Client: The target is serine O-acetyltransferase from Bacteroides: MCSYRGGGVNIHHGWGTIVLAERIGENFSVYQNVTVGYGKDGKPSIGNHVSIYSGAVVFGGITIGDHVRIAANTVVRTDIPPHSLVYGNPAVIVH

The starting nanobody, numbered sequentially along its chain, is: QVQLQESGGGLVQAGGSLRLSCKASGIDISDYLMTWYRQAPGKERELVALIFFNGFTRTVDSVKGRFTISRDNVQNTVYLEMNNLKPEDTAVYYCNAVDYDTDDSYWGQGTQVTVSS

Here is the predicted structure of the unmutated complex.
Amino acid sequence: MCSYRGGGVNIHHGWGTIVLAERIGENFSVYQNVTVGYGKDGKPSIGNHVSIYSGAVVFGGITIGDHVRIAANTVVRTDIPPHSLVYGNPAVIVH
Amino acid sequence: QVQLQESGGGLVQAGGSLRLSCKASGIDISDYLMTWYRQAPGKERELVALIFFNGFTRTVDSVKGRFTISRDNVQNTVYLEMNNLKPEDTAVYYCNAVDYDTDDSYWGQGTQVTVSS
Repeated sequence: MCSYRGGGVNIHHGWGTIVLAERIGENFSVYQNVTVGYGKDGKPSIGNHVSIYSGAVVFGGITIGDHVRIAANTVVRTDIPPHSLVYGNPAVIVH
Repeated sequence: QVQLQESGGGLVQAGGSLRLSCKASGIDISDYLMTWYRQAPGKERELVALIFFNGFTRTVDSVKGRFTISRDNVQNTVYLEMNNLKPEDTAVYYCNAVDYDTDDSYWGQGTQVTVSS
């Protein structure tokens, strides 16, 4: 379950994807086998123009800033500043 | 110190089955997001299946219906039951644990699964 506000949710090959977010901004793109889910402290809030690539896992009561790209198979458990590329596990943030 | 030790890999014919185990020490797996990944030669490490603290599981589409993740919190062990194995499942399989309260992440050393045609 997610709260949607704004326009443009783009699901690219979305099979196997679940998005349980507190909020989703506009122009959200998500690929296959992505999990956006809750942790013990809540669900992610997702900003505008965010892309989440195949197999990524984003969870917990964190904030994903505007214009963030989360690379394939990345695990994100921390707040991500706007205009970042995130990859790896543990995640590496390029801002 | 934290250790994740995978076992149960090996050589198996297509259509066969294996059960992988990931025994953890130094952590309580019930506090972690437990995940199986795999890496085939020349490819990036990719998600296979995960199990959340509350028992909710996910498997990727390519293995849906064939692979099952489970855990035994008493034995502190996560399993991957793999059925109807295919040559494309050939990879090193890794266990991963990510803390629900921090971004701490731990990896096992991997176990090889080879599926012959």

Consultant: All structures and outcomes here are model predictions, not experimental findings.

Client: What does asparagine in place of the binder's Arg58 do?

Consultant: The predicted effect is positive, making this the working design. In CDR2, asparagine keeps arginine's hydrogen bonds to target Thr35 and the Gly16 backbone, and still rests against Ile18. A compact, neutral side chain apparently suffices.

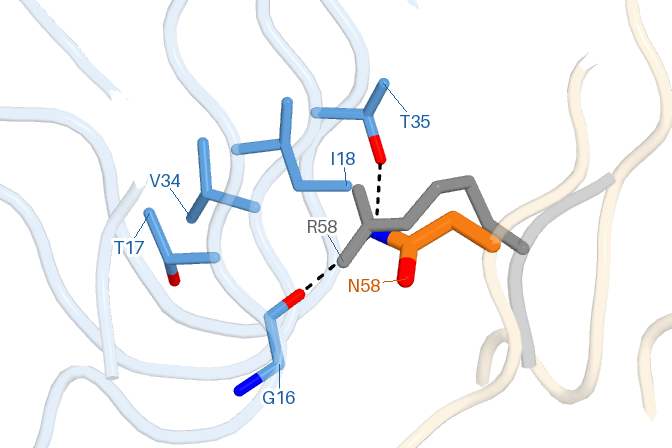
Asparagine (orange) in place of Arg58 (gray), with target Gly16, Ile18 and Thr35 in blue. Here and below, any dashes link polar atoms that lie close in one sampled model; the text follows the consensus of the predictions, so the two can differ.

Client: And glutamine in place of both Ser30 and Tyr100?

Consultant: Neutral in the predictions, so neither stays. Position 30 in CDR1 loses a faint contact with target Lys40. In CDR3, Gln100 trades packing against target Gly39 and Phe59 for backbone hydrogen bonds with Lys40 and Arg77, perhaps an even exchange.

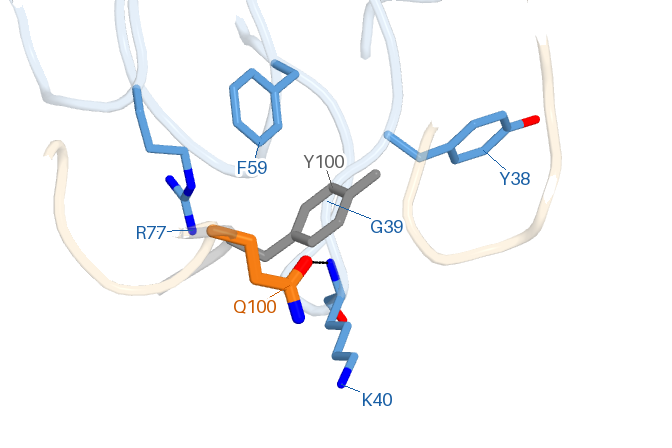
Glutamine in place of Tyr100, near target Gly39, Lys40, Phe59 and Arg77.

Client: What about aspartate in place of Tyr100?

Consultant: This has a positive predicted effect and joins the working design. Asp100 gives up target Phe59 and makes backbone hydrogen bonds with Lys40 and Arg77, as glutamine does. It also forms a salt bridge with Arg77, so charge plausibly makes the difference.

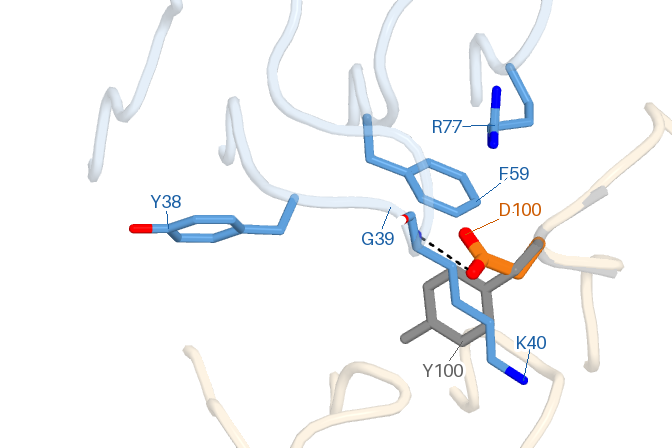
Aspartate in place of Tyr100, near target Lys40, Phe59 and Arg77.

Client: Glutamine in place of Leu50, with leucine in place of Asp103?

Consultant: The prediction is strongly negative, and both are dropped. Gln50 in CDR2 leaves target Val57 and hydrogen-bonds to Thr35, while Leu103 in CDR3 settles against target Phe59, Val75 and Arg77. The binder shifts, and its framework Leu47 loses target Gly55 and Asn73. Either substitution could be responsible.

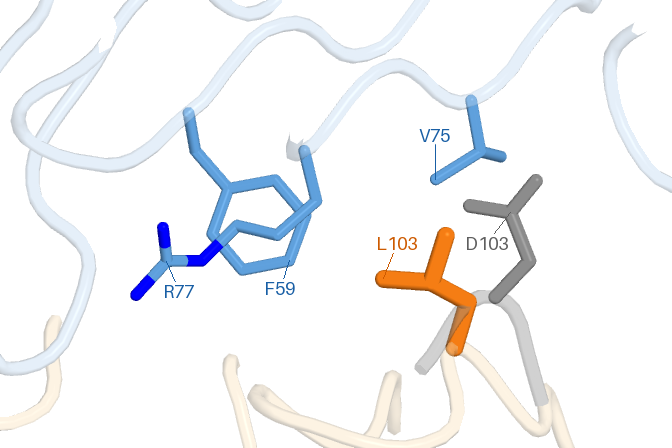
Leucine in place of Asp103 by target Phe59, Val75 and Arg77, with the old binder overlaid on the new pose.

Client: How does asparagine in place of Asp103 fare?

Consultant: Its predicted effect is neutral, leaving the working design unchanged. Both side chains only graze the target around Arg77 and Pro90.

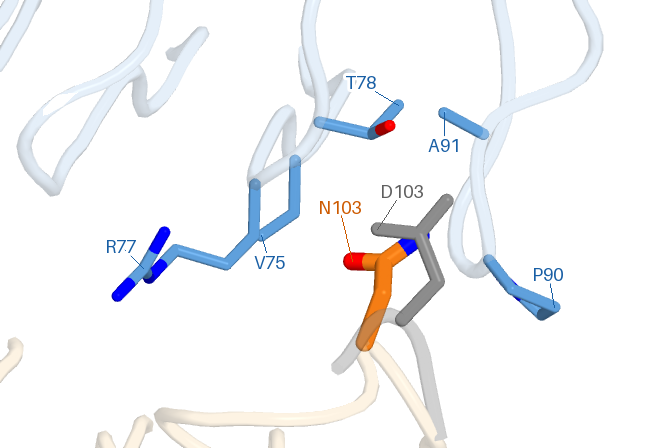
Asparagine in place of Asp103, near target Arg77, Thr78 and Pro90.

Client: Alanine in place of Leu50, plus leucine in place of Phe56?

Consultant: A large negative effect is predicted, so neither is kept. Ala50 no longer reaches target Thr35 and Val57, and position 56, also in CDR2, moves from target Ile18 and Leu20 to Tyr38. Reduced hydrophobic coverage may outweigh the contacts gained nearby.

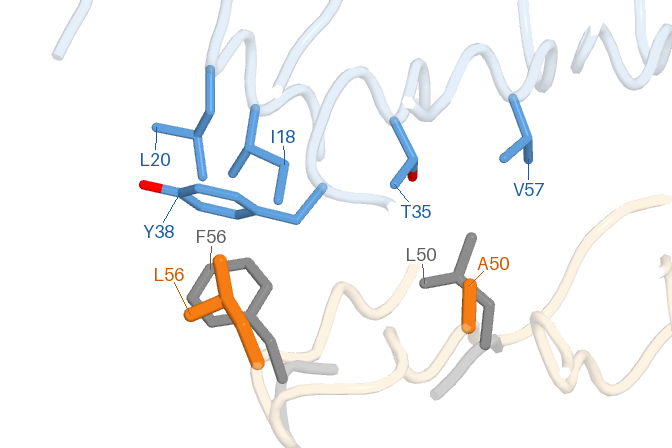
Alanine in place of Leu50 and leucine in place of Phe56, among target Ile18, Leu20, Thr35, Tyr38 and Val57.

Client: Tyrosine in place of Asn58, with glutamate in place of Asp99?

Consultant: The predicted effect is sharply negative, and the pair is discarded. The binder cannot be placed reliably. Tyrosine may be too bulky where Asn58 bonds to target Gly16 and Thr35, but the CDR3 substitution at 99 could also contribute.

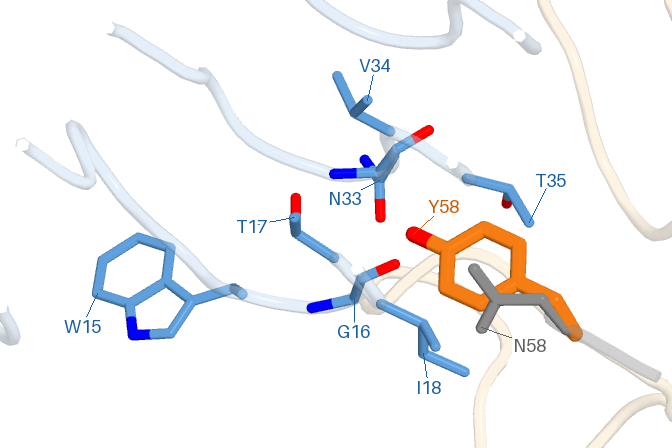
Tyrosine in place of Asn58, overlaid on the earlier pose by target Gly16, Ile18 and Thr35.

Client: What about glutamine in place of Asp31?

Consultant: The prediction is neutral, and Asp31 stays. Its salt bridge from CDR1 to target Lys40 becomes a hydrogen bond, suggesting the charge is dispensable.

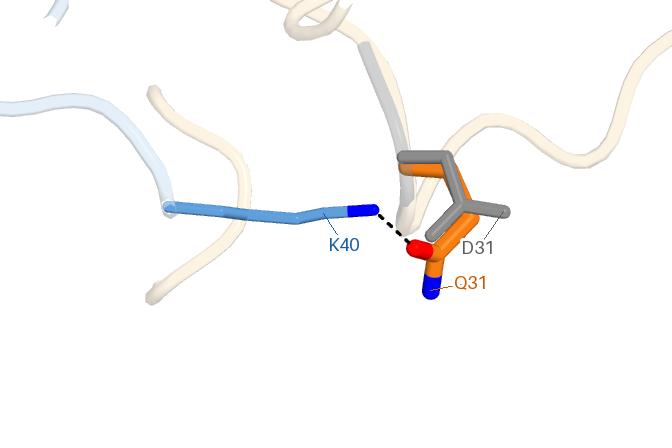
Glutamine in place of Asp31, beside target Lys40.

Client: And serine in place of Asn96?

Consultant: That alone has a strongly negative predicted effect, so Asn96 remains. This CDR3 asparagine hydrogen-bonds to target Asn89, and with serine no dependable binding arrangement emerges. Serine may be too short to maintain the bond.

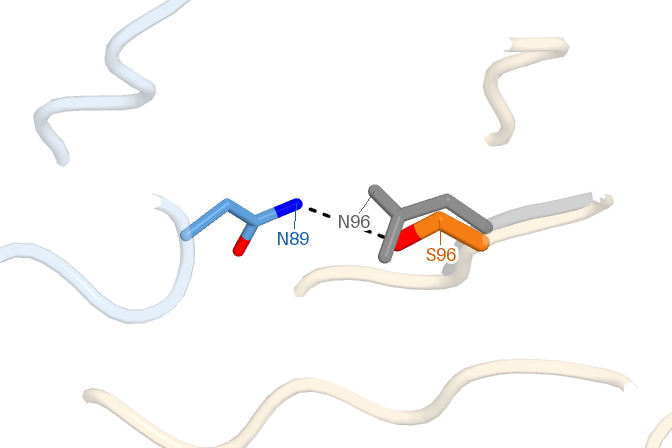
Serine in place of Asn96, with target Asn89.

Client: Aspartate in place of Phe52, with valine in place of Asp103?

Consultant: The predicted effect is heavily negative, and neither carries forward. Position 52 in CDR2 abandons target Thr35 and Phe59 for Tyr38, while Val103 lies against target Phe59, Val75 and Arg77. The binder shifts, as in the Leu103 design. A hydrophobic residue at 103 might pull it out of register, though replacing an aromatic ring with a charge could too.

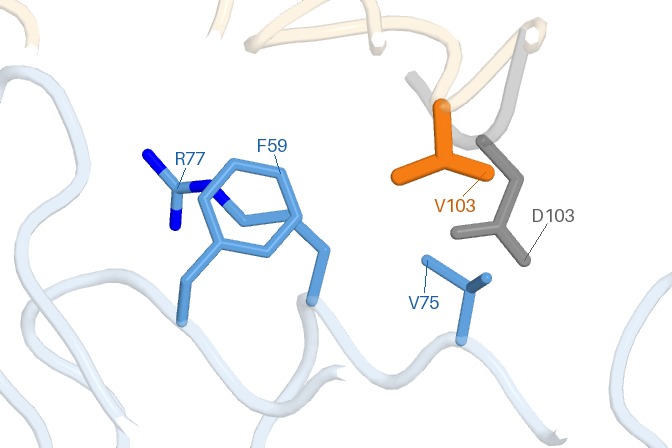
Valine in place of Asp103 by target Phe59, Val75 and Arg77, with the old binder overlaid on the new pose.

Client: Valine in place of Leu33, and glutamine in place of Thr59?

Consultant: This design comes out negative in the predictions and is set aside. Val33 in CDR1 still meets target Phe59, and the binder's Gln59 in CDR2 only brushes target Asn33. Asp100 loses its salt bridge to target Arg77, which may matter, but the local contacts don't explain why.

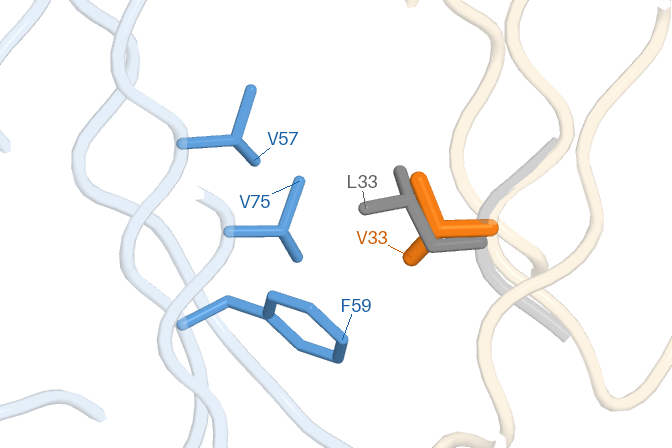
Valine in place of Leu33, near target Val57, Phe59 and Val75.

Client: Glycine in place of Asp31, plus valine in place of Phe53?

Consultant: Their predicted effect is neutral, so the working design stands. Position 31 loses target Lys40, and position 53 in CDR2 loses Tyr38, Gly39 and Lys40. The binder's Asp101 picks up a salt bridge to that lysine, possibly compensating.

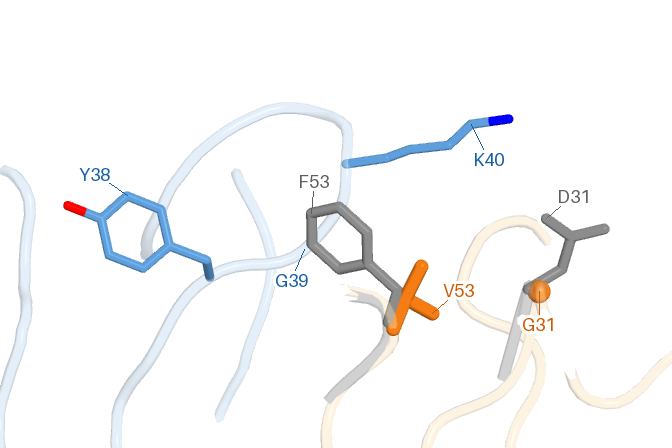
Glycine in place of Asp31 and valine in place of Phe53, by target Tyr38, Gly39 and Lys40.

Client: Asparagine in place of Asp31, with tyrosine in place of Leu33?

Consultant: A strongly negative prediction rules this pair out. Asn31 hydrogen-bonds to target Lys40 instead of forming a salt bridge. Tyr33 retains target Phe59 and adds hydrogen bonds to the Tyr38 and Gly39 backbones. These contacts don't explain the decline, though the tolerance at 31 makes tyrosine's bulk a suspect.

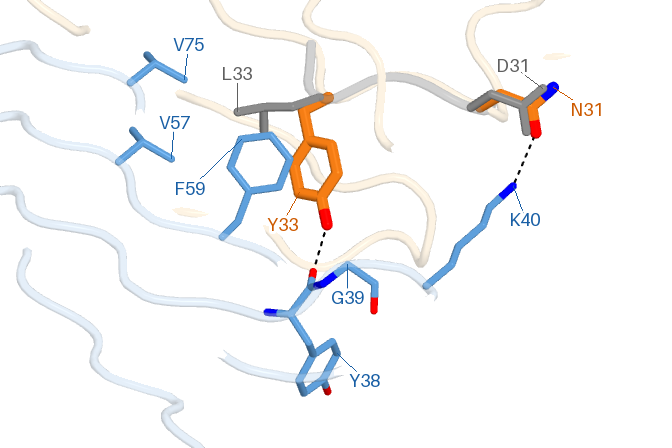
Asparagine in place of Asp31 and tyrosine in place of Leu33, near target Tyr38, Gly39, Lys40 and Phe59.

Client: Proline in place of Asp99, with asparagine in place of Asp103?

Consultant: Together they have a positive predicted effect, and both enter the working design. Pro99, like aspartate, only skims the target. Asn103, however, now hydrogen-bonds to target Thr78 and the backbones of Arg77 and Thr78, and lies against Ala91. Since Asn103 alone is neutral, proline may shape CDR3 so these bonds can form.

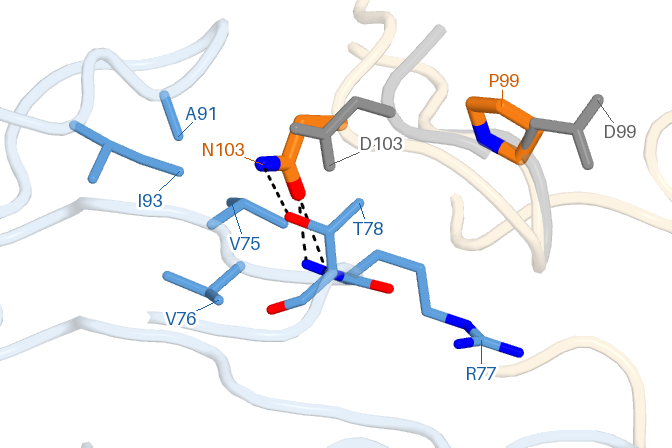
Proline in place of Asp99 and asparagine in place of Asp103, near target Arg77, Thr78 and Ala91.

Client: Aspartate in place of Pro99, and alanine in place of Ser105?

Consultant: Here the predicted effect is negative, so neither is adopted. Ala105 in CDR3 still touches target Asn89 and Pro90 but lacks serine's hydrogen bond to Asn89. Asn103 also loses its bonds to the target backbone, consistent with proline organizing the loop. Either loss could count.

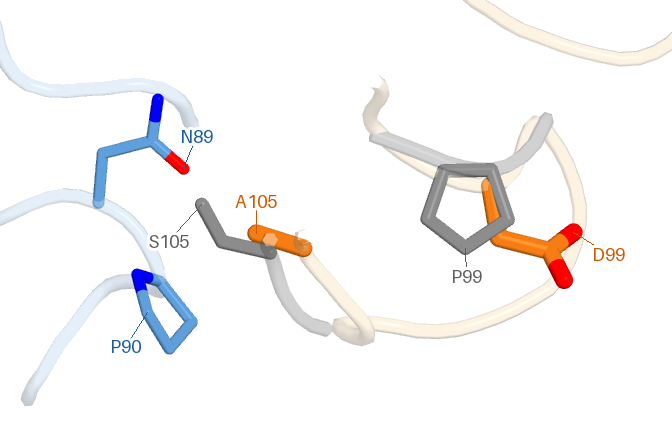
Aspartate in place of Pro99 and alanine in place of Ser105, with target Asn89 and Pro90.

Client: What does serine in place of Asp31 do?

Consultant: It is predicted to be neutral and is not retained. The salt bridge to target Lys40 disappears at no evident cost.

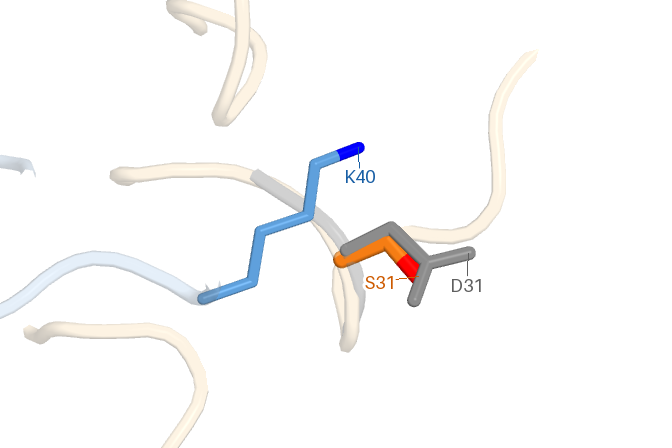
Serine in place of Asp31, near target Lys40.

Client: Which design is best overall?

Consultant: The one carrying Asn58, Pro99, Asp100 and Asn103, whose predicted effect relative to the start is strongly positive: QVQLQESGGGLVQAGGSLRLSCKASGIDISDYLMTWYRQAPGKERELVALIFFNGFTNTVDSVKGRFTISRDNVQNTVYLEMNNLKPEDTAVYYCNAVPDDTNDSYWGQGTQVTVSS

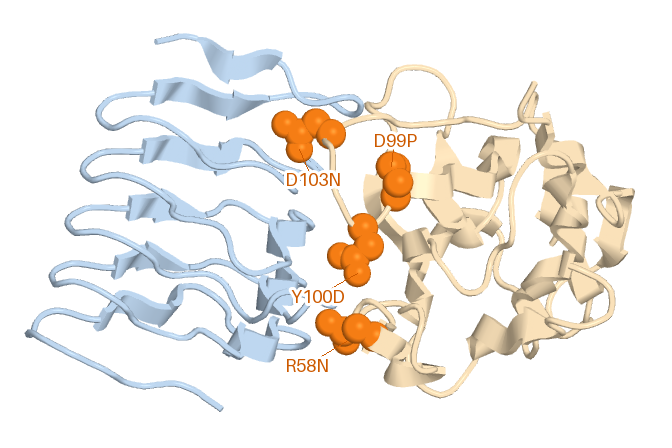
The final complex, with the target pale blue, the binder pale orange and the substituted side chains as orange spheres.

Client: So what does this target want from a binder?

Consultant: The predictions favor a hydrophobic center with well-placed polar contacts around it. Binder Leu33, Leu50, Phe52 and Val98 cover target Val57, Phe59 and Val75, while framework Leu47, Asp61 and Trp107 extend the interface.

Around that center, they favor a compact hydrogen-bonding residue at 58 for target Gly16 and Thr35, an acid at 100 for target Arg77, and asparagine at 96 for target Asn89, probably helped by Ser105. Proline at 99 paired with asparagine at 103 suits the target's Arg77 and Thr78. Binder position 31 is permissive.

They argue against shortening Asn96 to serine. On the less certain evidence of paired substitutions, they also disfavor small or polar residues at 50, an acid at 52, tyrosine at 33 or 58, and hydrophobic residues at 103, even where new contacts appear.